Substitutions in a minibinder against a PepSY domain-containing protein

The target is a bacterial PepSY domain-containing protein.

Target sequence: MDEVRTELAAKTLAKVFAVAEFGVTESAITIINTMPVTGAIIAKHSYSIELSVMHNNGTWKSHQLAVDVKSGNVTLIY

Starting binder sequence: QNSLSSLFGGKYGVNIDKEAFASLIAIFLGEKDAEAILKGDKKEIKKVRKKLEKKFKSLSGSKYIEVLKNVMNKQLDKLLA

The predicted pose of the binder on its target:
Amino acid sequence: MDEVRTELAAKTLAKVFAVAEFGVTESAITIINTMPVTGAIIAKHSYSIELSVMHNNGTWKSHQLAVDVKSGNVTLIY
Amino acid sequence: QNSLSSLFGGKYGVNIDKEAFASLIAIFLGEKDAEAILKGDKKEIKKVRKKLEKKFKSLSGSKYIEVLKNVMNKQLDKLLA
Repeated sequence: MDEVRTELAAKTLAKVFAVAEFGVTESAITIINTMPVTGAIIAKHSYSIELSVMHNNGTWKSHQLAVDVKSGNVTLIY
Repeated sequence: QNSLSSLFGGKYGVNIDKEAFASLIAIFLGEKDAEAILKGDKKEIKKVRKKLEKKFKSLSGSKYIEVLKNVMNKQLDKLLA
């Protein structure tokens, strides 16, 4: 499992999460930043992903997601 | 109204390319199955559907997981068409 593949997986999971949780289409989502999360006790397959989303009320909002590609778990930070 | 059908049927779809799909298969099932996706090996890709169904059965419950299932099944349908 290489970093390019896991980063691509993380970005893809983040988009699916945003579609599901914000009720928007993929075209409303822009990935702004993707960074691997490093930590002594955290799995090395975790990513911090910043999204900009055009919400259904017509406003753009930034959101931060934590993605664990090993489990497929995605958490909305803000 | 069937809100689940609406959620998975079109409004909440994600179009992913073959490489992105293979990356998801790699993390959920393994590199062997991801390579089958990239090679277009339809015999092996048919087996991937059953493996994914088993994987997602253990993950059920969230709207995110239901949308993810829909996205990945749509890609399998395209690859096996």

All structures and binding effects described here come from prediction, and none has been measured.

Round 1 makes E31S, K63T and V67G in the starting binder, and the set is predicted to be very damaging. Binder Glu31 loses its salt bridge to target Arg5. Binder Lys63 and Val67 both rest against target Ala20, the valine also against Val16, whereas their smaller replacements only graze that helix. Glycine may also loosen the binder's own helix 5. The starting sequence remains the working design.

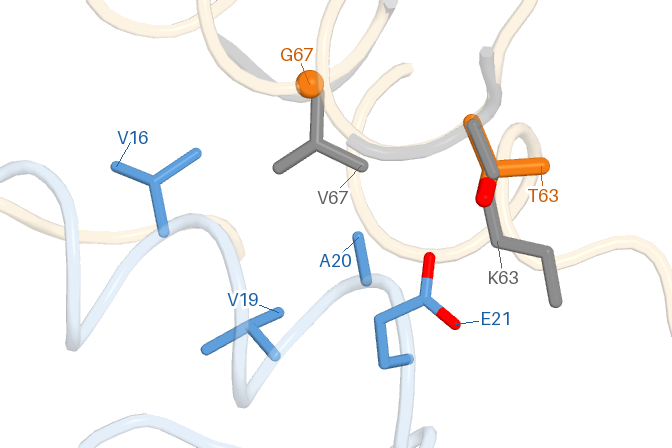
V67G and K63T near target Val16, Ala20 and Glu21, with old side chains gray, new ones orange and target residues blue. Throughout, dashed lines are the polar contacts of just the one model drawn; only those that persist from model to model count as bonds in the text.

Round 2 tries L68F and V71F, which are computed to be strongly unfavorable. Binder Leu68 lies against target Leu13 and Val16, while binder Val71 has no stable partner. With two phenylalanines, the binder can no longer be placed reliably. The rings may be too bulky, but there are no trustworthy new contacts to check. Neither is kept.

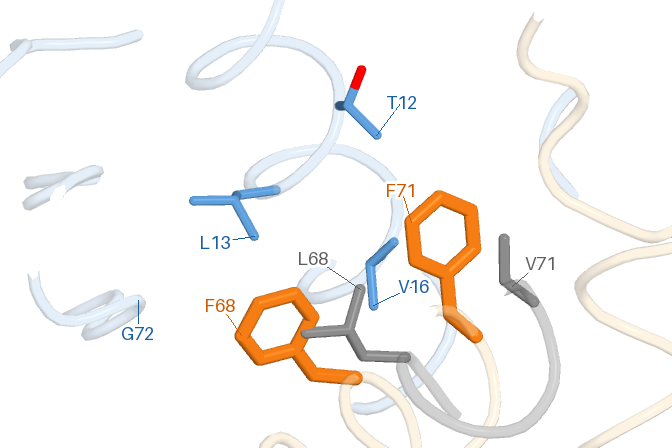
L68F and V71F with target Thr12, Leu13, Val16 and Gly72.

Round 3 combines A26G, I27A and Y64L, and is inferior by the score. Binder Gly26 loses alanine's contact with target Arg5, and binder Ala27 keeps target Val69 but no longer reaches Met1 or Ala9. Leucine at 64 still meets target Val16, Phe17 and Val74, without tyrosine's hydrogen bond to the Gly72 backbone. Thinner packing may explain the result, and the set is dropped.

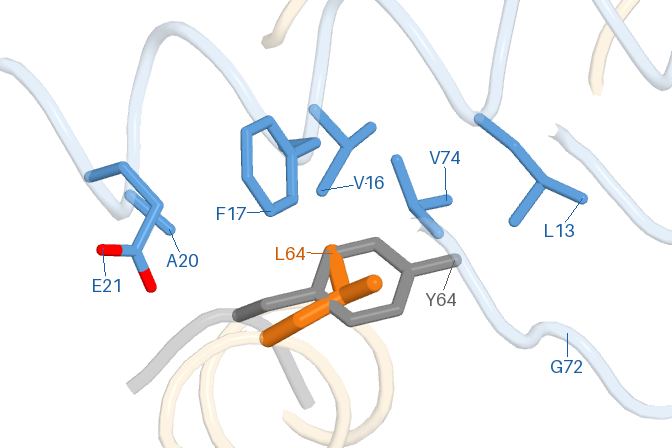
Y64L among target Val16, Phe17, Gly72 and Val74.

In round 4, N15A, E31Q and L68E have a large negative predicted effect. No dependable complex emerges, so the fate of binder Asn15's backbone hydrogen bond to target Glu26, and of the salt bridge to target Arg5, is unknown. A plausible culprit is binder Glu68, which would bury a charge against the nonpolar target residues Leu13 and Val16. The working design stands.

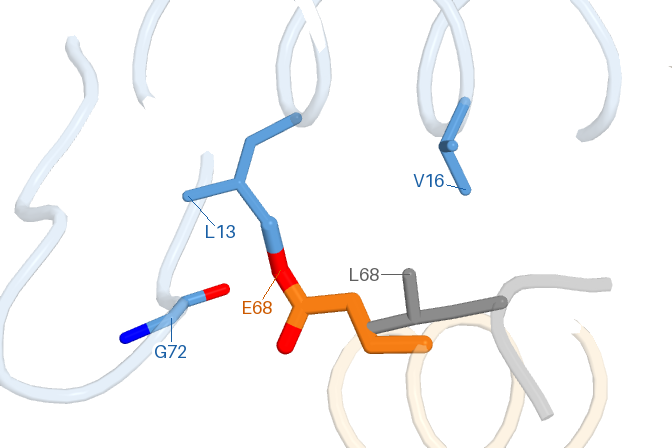
L68E beside target Leu13, Val16 and Gly72.

Round 5 brings V14A, F28M and Y64W, together predicted to be harmful. Binder Ala14 gives up valine's packing against target Val16 and Val19, and binder Met28 loses phenylalanine's contact with target Gly72. Tryptophan at 64 adds target Leu13 to its neighbors but forfeits the hydrogen bond to Gly72. The losses seem to outweigh that gain, and all three are discarded.

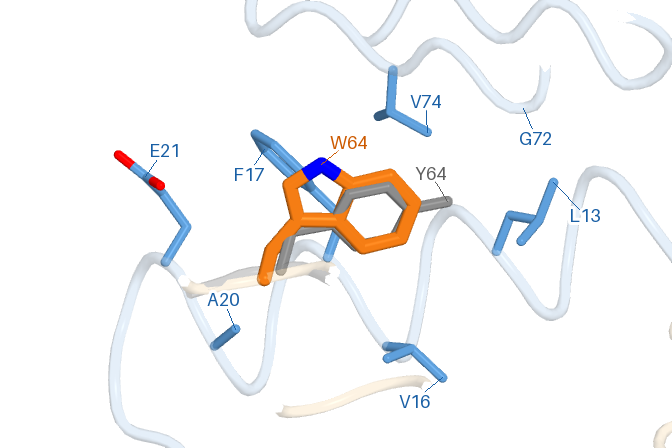
Y64W with target Leu13, Val16, Phe17, Gly72 and Val74.

Round 6, with L7K, Y12F and S23E, is computed to be unfavorable. Binder Ser23 sits against target Arg5, Leu8 and Ala9 and hydrogen-bonds to the Ala9 backbone. Glutamate trades that bond and the Leu8 contact for a salt bridge to target Arg5 and a hydrogen bond to Thr6, while binder Ala26 parts from Arg5. Binder Lys7 and Phe12 make little or no contact. The site may prefer a small residue to extra polar bonds. Nothing carries forward.

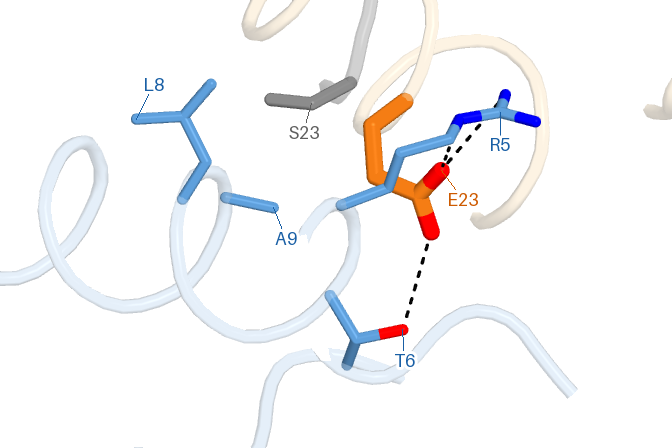
S23E beside target Arg5, Thr6, Leu8 and Ala9.

Round 7 pairs K63I with L68I, and the predicted effect is negative. Binder Ile63 still meets target Ala20, but binder Ile68 holds only target Val16 and loses Leu13. Binder Ala26 also leaves target Arg5. Isoleucine branches nearer the backbone than leucine, so shape may matter at 68 as well as hydrophobicity. The pair is set aside.

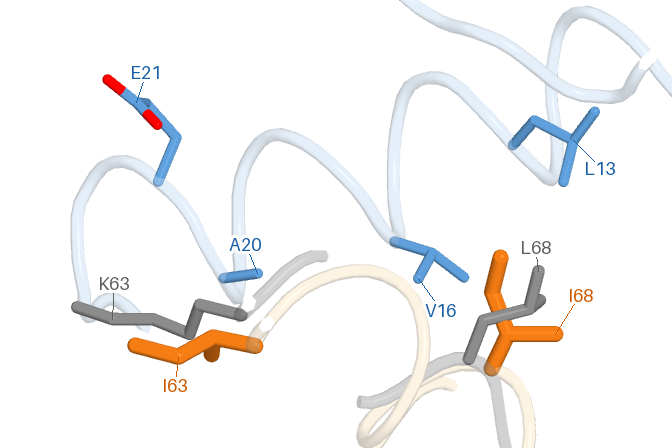
L68I and K63I with target Leu13, Val16, Ala20 and Glu21.

Round 8 introduces Y12F and A20E, and is superior by the score. Binder Glu20 retains alanine's contact with target Leu8 and adds a salt bridge to Lys15, suiting a spot where a nonpolar surface adjoins a positive charge. Binder Phe12 settles against target Gly23, where tyrosine had no lasting contact, although binder Ser23 loses target Arg5. Either substitution could supply the gain, and both enter the working design.

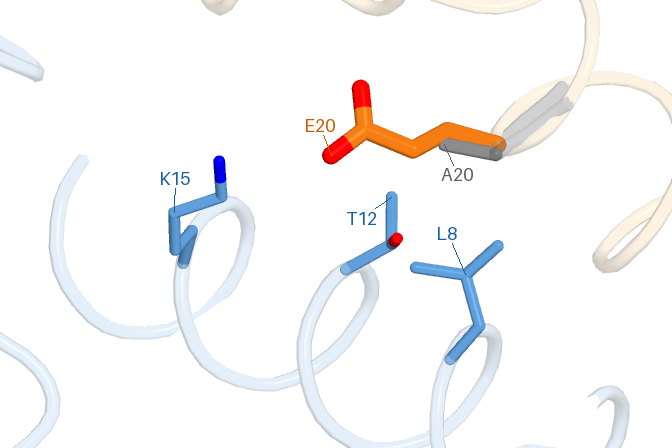
A20E near target Leu8, Thr12 and Lys15.

Round 9 applies L24E, A26G and Y64F, which are predicted to be severely harmful. The binder finds no reliable placement. In the working design, binder Leu24 covers target Ala9, Thr12 and Leu13, a largely nonpolar patch that probably resists a carboxylate. Glycine also removes the methyl facing target Met1 and Arg5, and phenylalanine the hydroxyl bonded to target Gly72. None is retained.

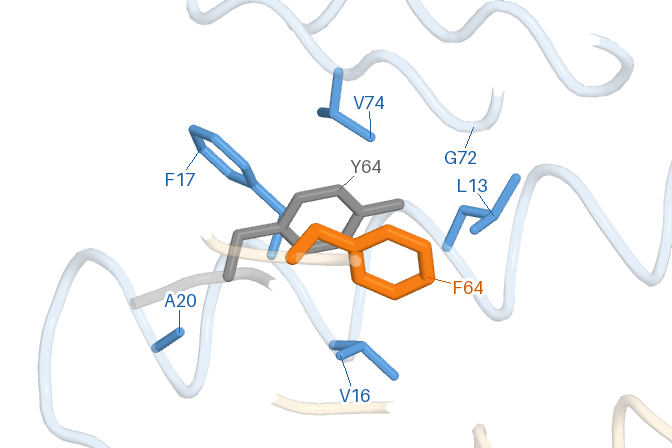
Y64F among target Val16, Phe17, Gly72 and Val74.

Round 10 tests F12K, E20S and I27L, and is far inferior by the score. Binder Lys12 leaves target Gly23, while binder Ser20 loses the bridge to target Lys15 and only brushes Leu8 and Thr12. Binder Leu27 keeps isoleucine's partners, yet nearby binder Ser23, Ala26 and Glu31 each lose a contact, hinting that helix 2 sits differently. The working design is unchanged.

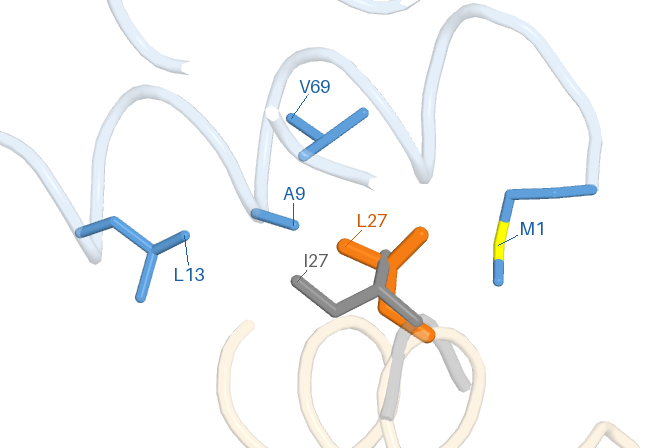
I27L with target Met1, Ala9, Leu13 and Val69.

In round 11, S23A, I27T and K63R are predicted to be advantageous. Binder Ala23 adds target Arg5 to Leu8 and Ala9. Binder Thr27 exchanges target Ala9 for Thr6, keeps Met1 and Val69, and hydrogen-bonds to the Val69 backbone. Binder Arg63 lies against target Ala20, which lysine was by now only skimming. Further hydrogen bonds join binder Lys55 to the backbone of target Lys70 and the backbone of binder Tyr64 to target Glu21, though binder Glu35 loses a salt bridge to target Arg5. The credit cannot be divided, and all three join the working design.

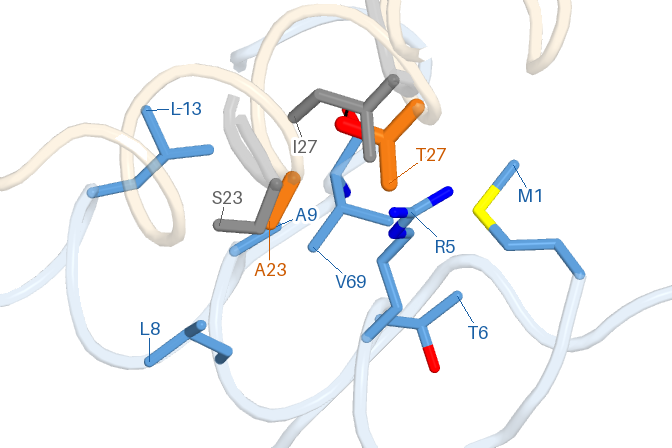
I27T and S23A with target Met1, Arg5, Thr6, Leu8, Ala9 and Val69.

Round 12 makes G9E and L24V, predicted to be tolerated, with little change. Binder residue 9 stays off the interface, and binder Val24 reaches the same target Ala9, Thr12 and Leu13 as leucine. A smaller nonpolar side chain apparently suffices, but without a gain the pair is not adopted.

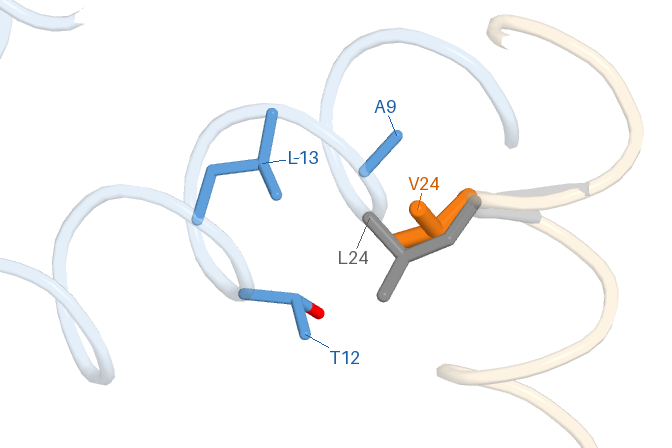
L24V against target Ala9, Thr12 and Leu13.

Round 13 tries A23I and L24T, and is computed to be unfavorable. Binder Ile23 finds no new partners for its extra bulk, binder Thr24 only skims target Ala9, Thr12 and Leu13, and the salt bridge to target Lys15 disappears. Threonine resembles valine in shape, so its polarity may be the trouble, or isoleucine may crowd the helices apart. Both are dropped.

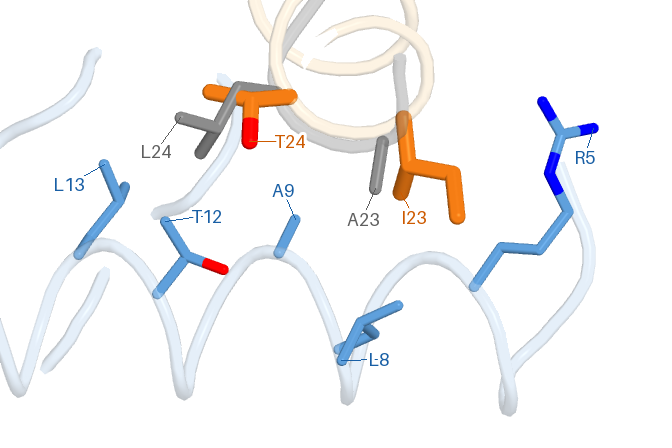
A23I and L24T with target Arg5, Leu8, Ala9, Thr12 and Leu13.

Round 14 combines L7I, L24V and Y64F, and the predicted effect is roughly neutral. Binder residue 7 has no persistent contact, and valine again preserves the packing at 24. Binder Phe64 loses the hydrogen bonds to target Gly72 and Glu21 but stays against Val16, Phe17 and Val74, suggesting that the ring matters more than the hydroxyl. The working design stays as it is.

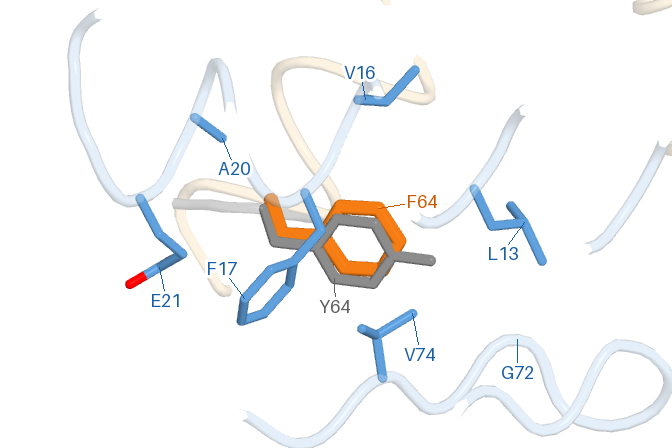
Y64F near target Val16, Phe17, Glu21, Gly72 and Val74.

Round 15, with F8Y and T27V, is about level by the score. Neither ring at binder position 8 engages the target steadily. Binder Val27 gives up the hydrogen bond to target Val69 but adds packing against Ala9, so the two may offset each other. Neither substitution is taken up.

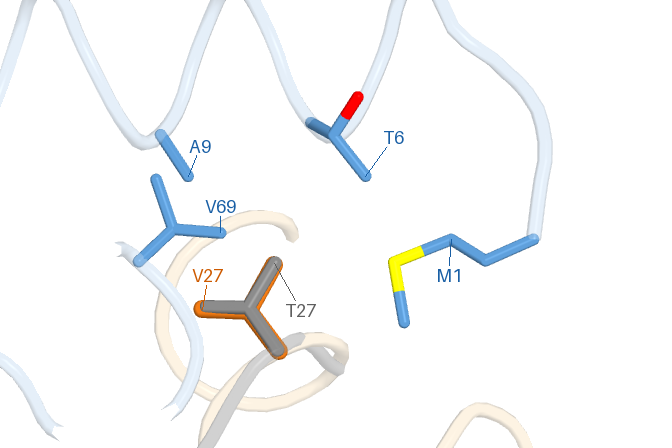
T27V with target Met1, Thr6, Ala9 and Val69.

Round 16 introduces L7I, E53K and Y64F, which are predicted to be harmless but bring no gain. Binder positions 7 and 53 lack stable contacts before and after. Binder Phe64 keeps its nonpolar partners and, this time, the backbone bond to target Glu21. The bond to target Gly72 again looks dispensable. The working design is retained.

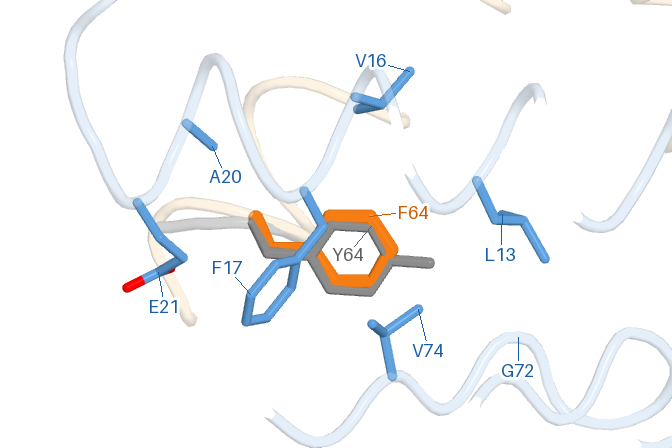
Y64F beside target Val16, Phe17, Glu21, Gly72 and Val74.

Round 17 makes V14P, E20Q and S62T, computed to be about neutral. Binder Pro14 still covers target Val16 and Val19, though the loop loses its hold on target Glu26. Binder Gln20 keeps target Leu8 and replaces the Lys15 salt bridge with a hydrogen bond to Thr12, which may compensate. Binder Thr62 loses only a faint contact with target Glu21. These are not carried forward.

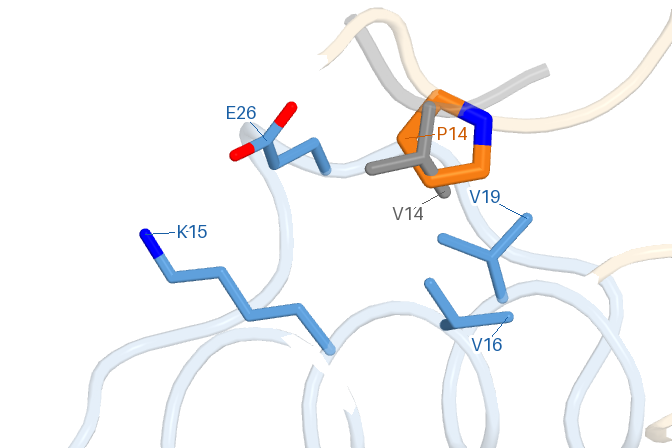
V14P near target Lys15, Val16, Val19 and Glu26.

The best design overall comes from round 11 and carries Y12F, A20E, S23A, I27T and K63R. It is superior to the start by the score, and its interface is predicted with confidence.

Final binder sequence: QNSLSSLFGGKFGVNIDKEEFAALIATFLGEKDAEAILKGDKKEIKKVRKKLEKKFKSLSGSRYIEVLKNVMNKQLDKLLA

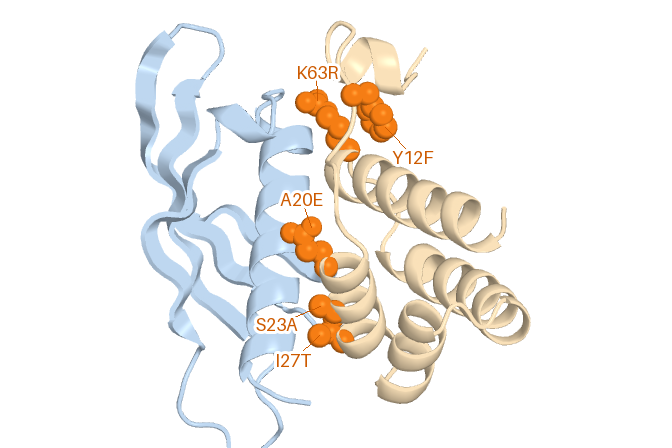
The final complex, with the target pale blue, the binder pale orange and side chains that differ from the start as orange spheres.

The predictions favor a binder whose helices 2 and 5 cover the target's nonpolar stretch from Leu8 to Ala20, along with nearby Val69 and Val74. Because substitutions came in groups, individual preferences are inferences. In binder helix 2, they point to glutamate or glutamine at 20, a small residue such as alanine at 23, leucine or valine at 24, and threonine or valine at 27, with Ala26 and Phe28 retained. In helix 5, they point to arginine at 63, tyrosine or phenylalanine at 64, valine at 67 and leucine at 68. The binder's loop appears well served by Phe12 and by valine or proline at 14.

The predictions argue against charge at binder positions 24 and 68, a polar residue at 24, glycine in the contacting helices, bulk at 23, leucine or tryptophan at 64, and reshaping Leu68. Added salt bridges and hydrogen bonds are expected to help only when the nonpolar packing around them survives.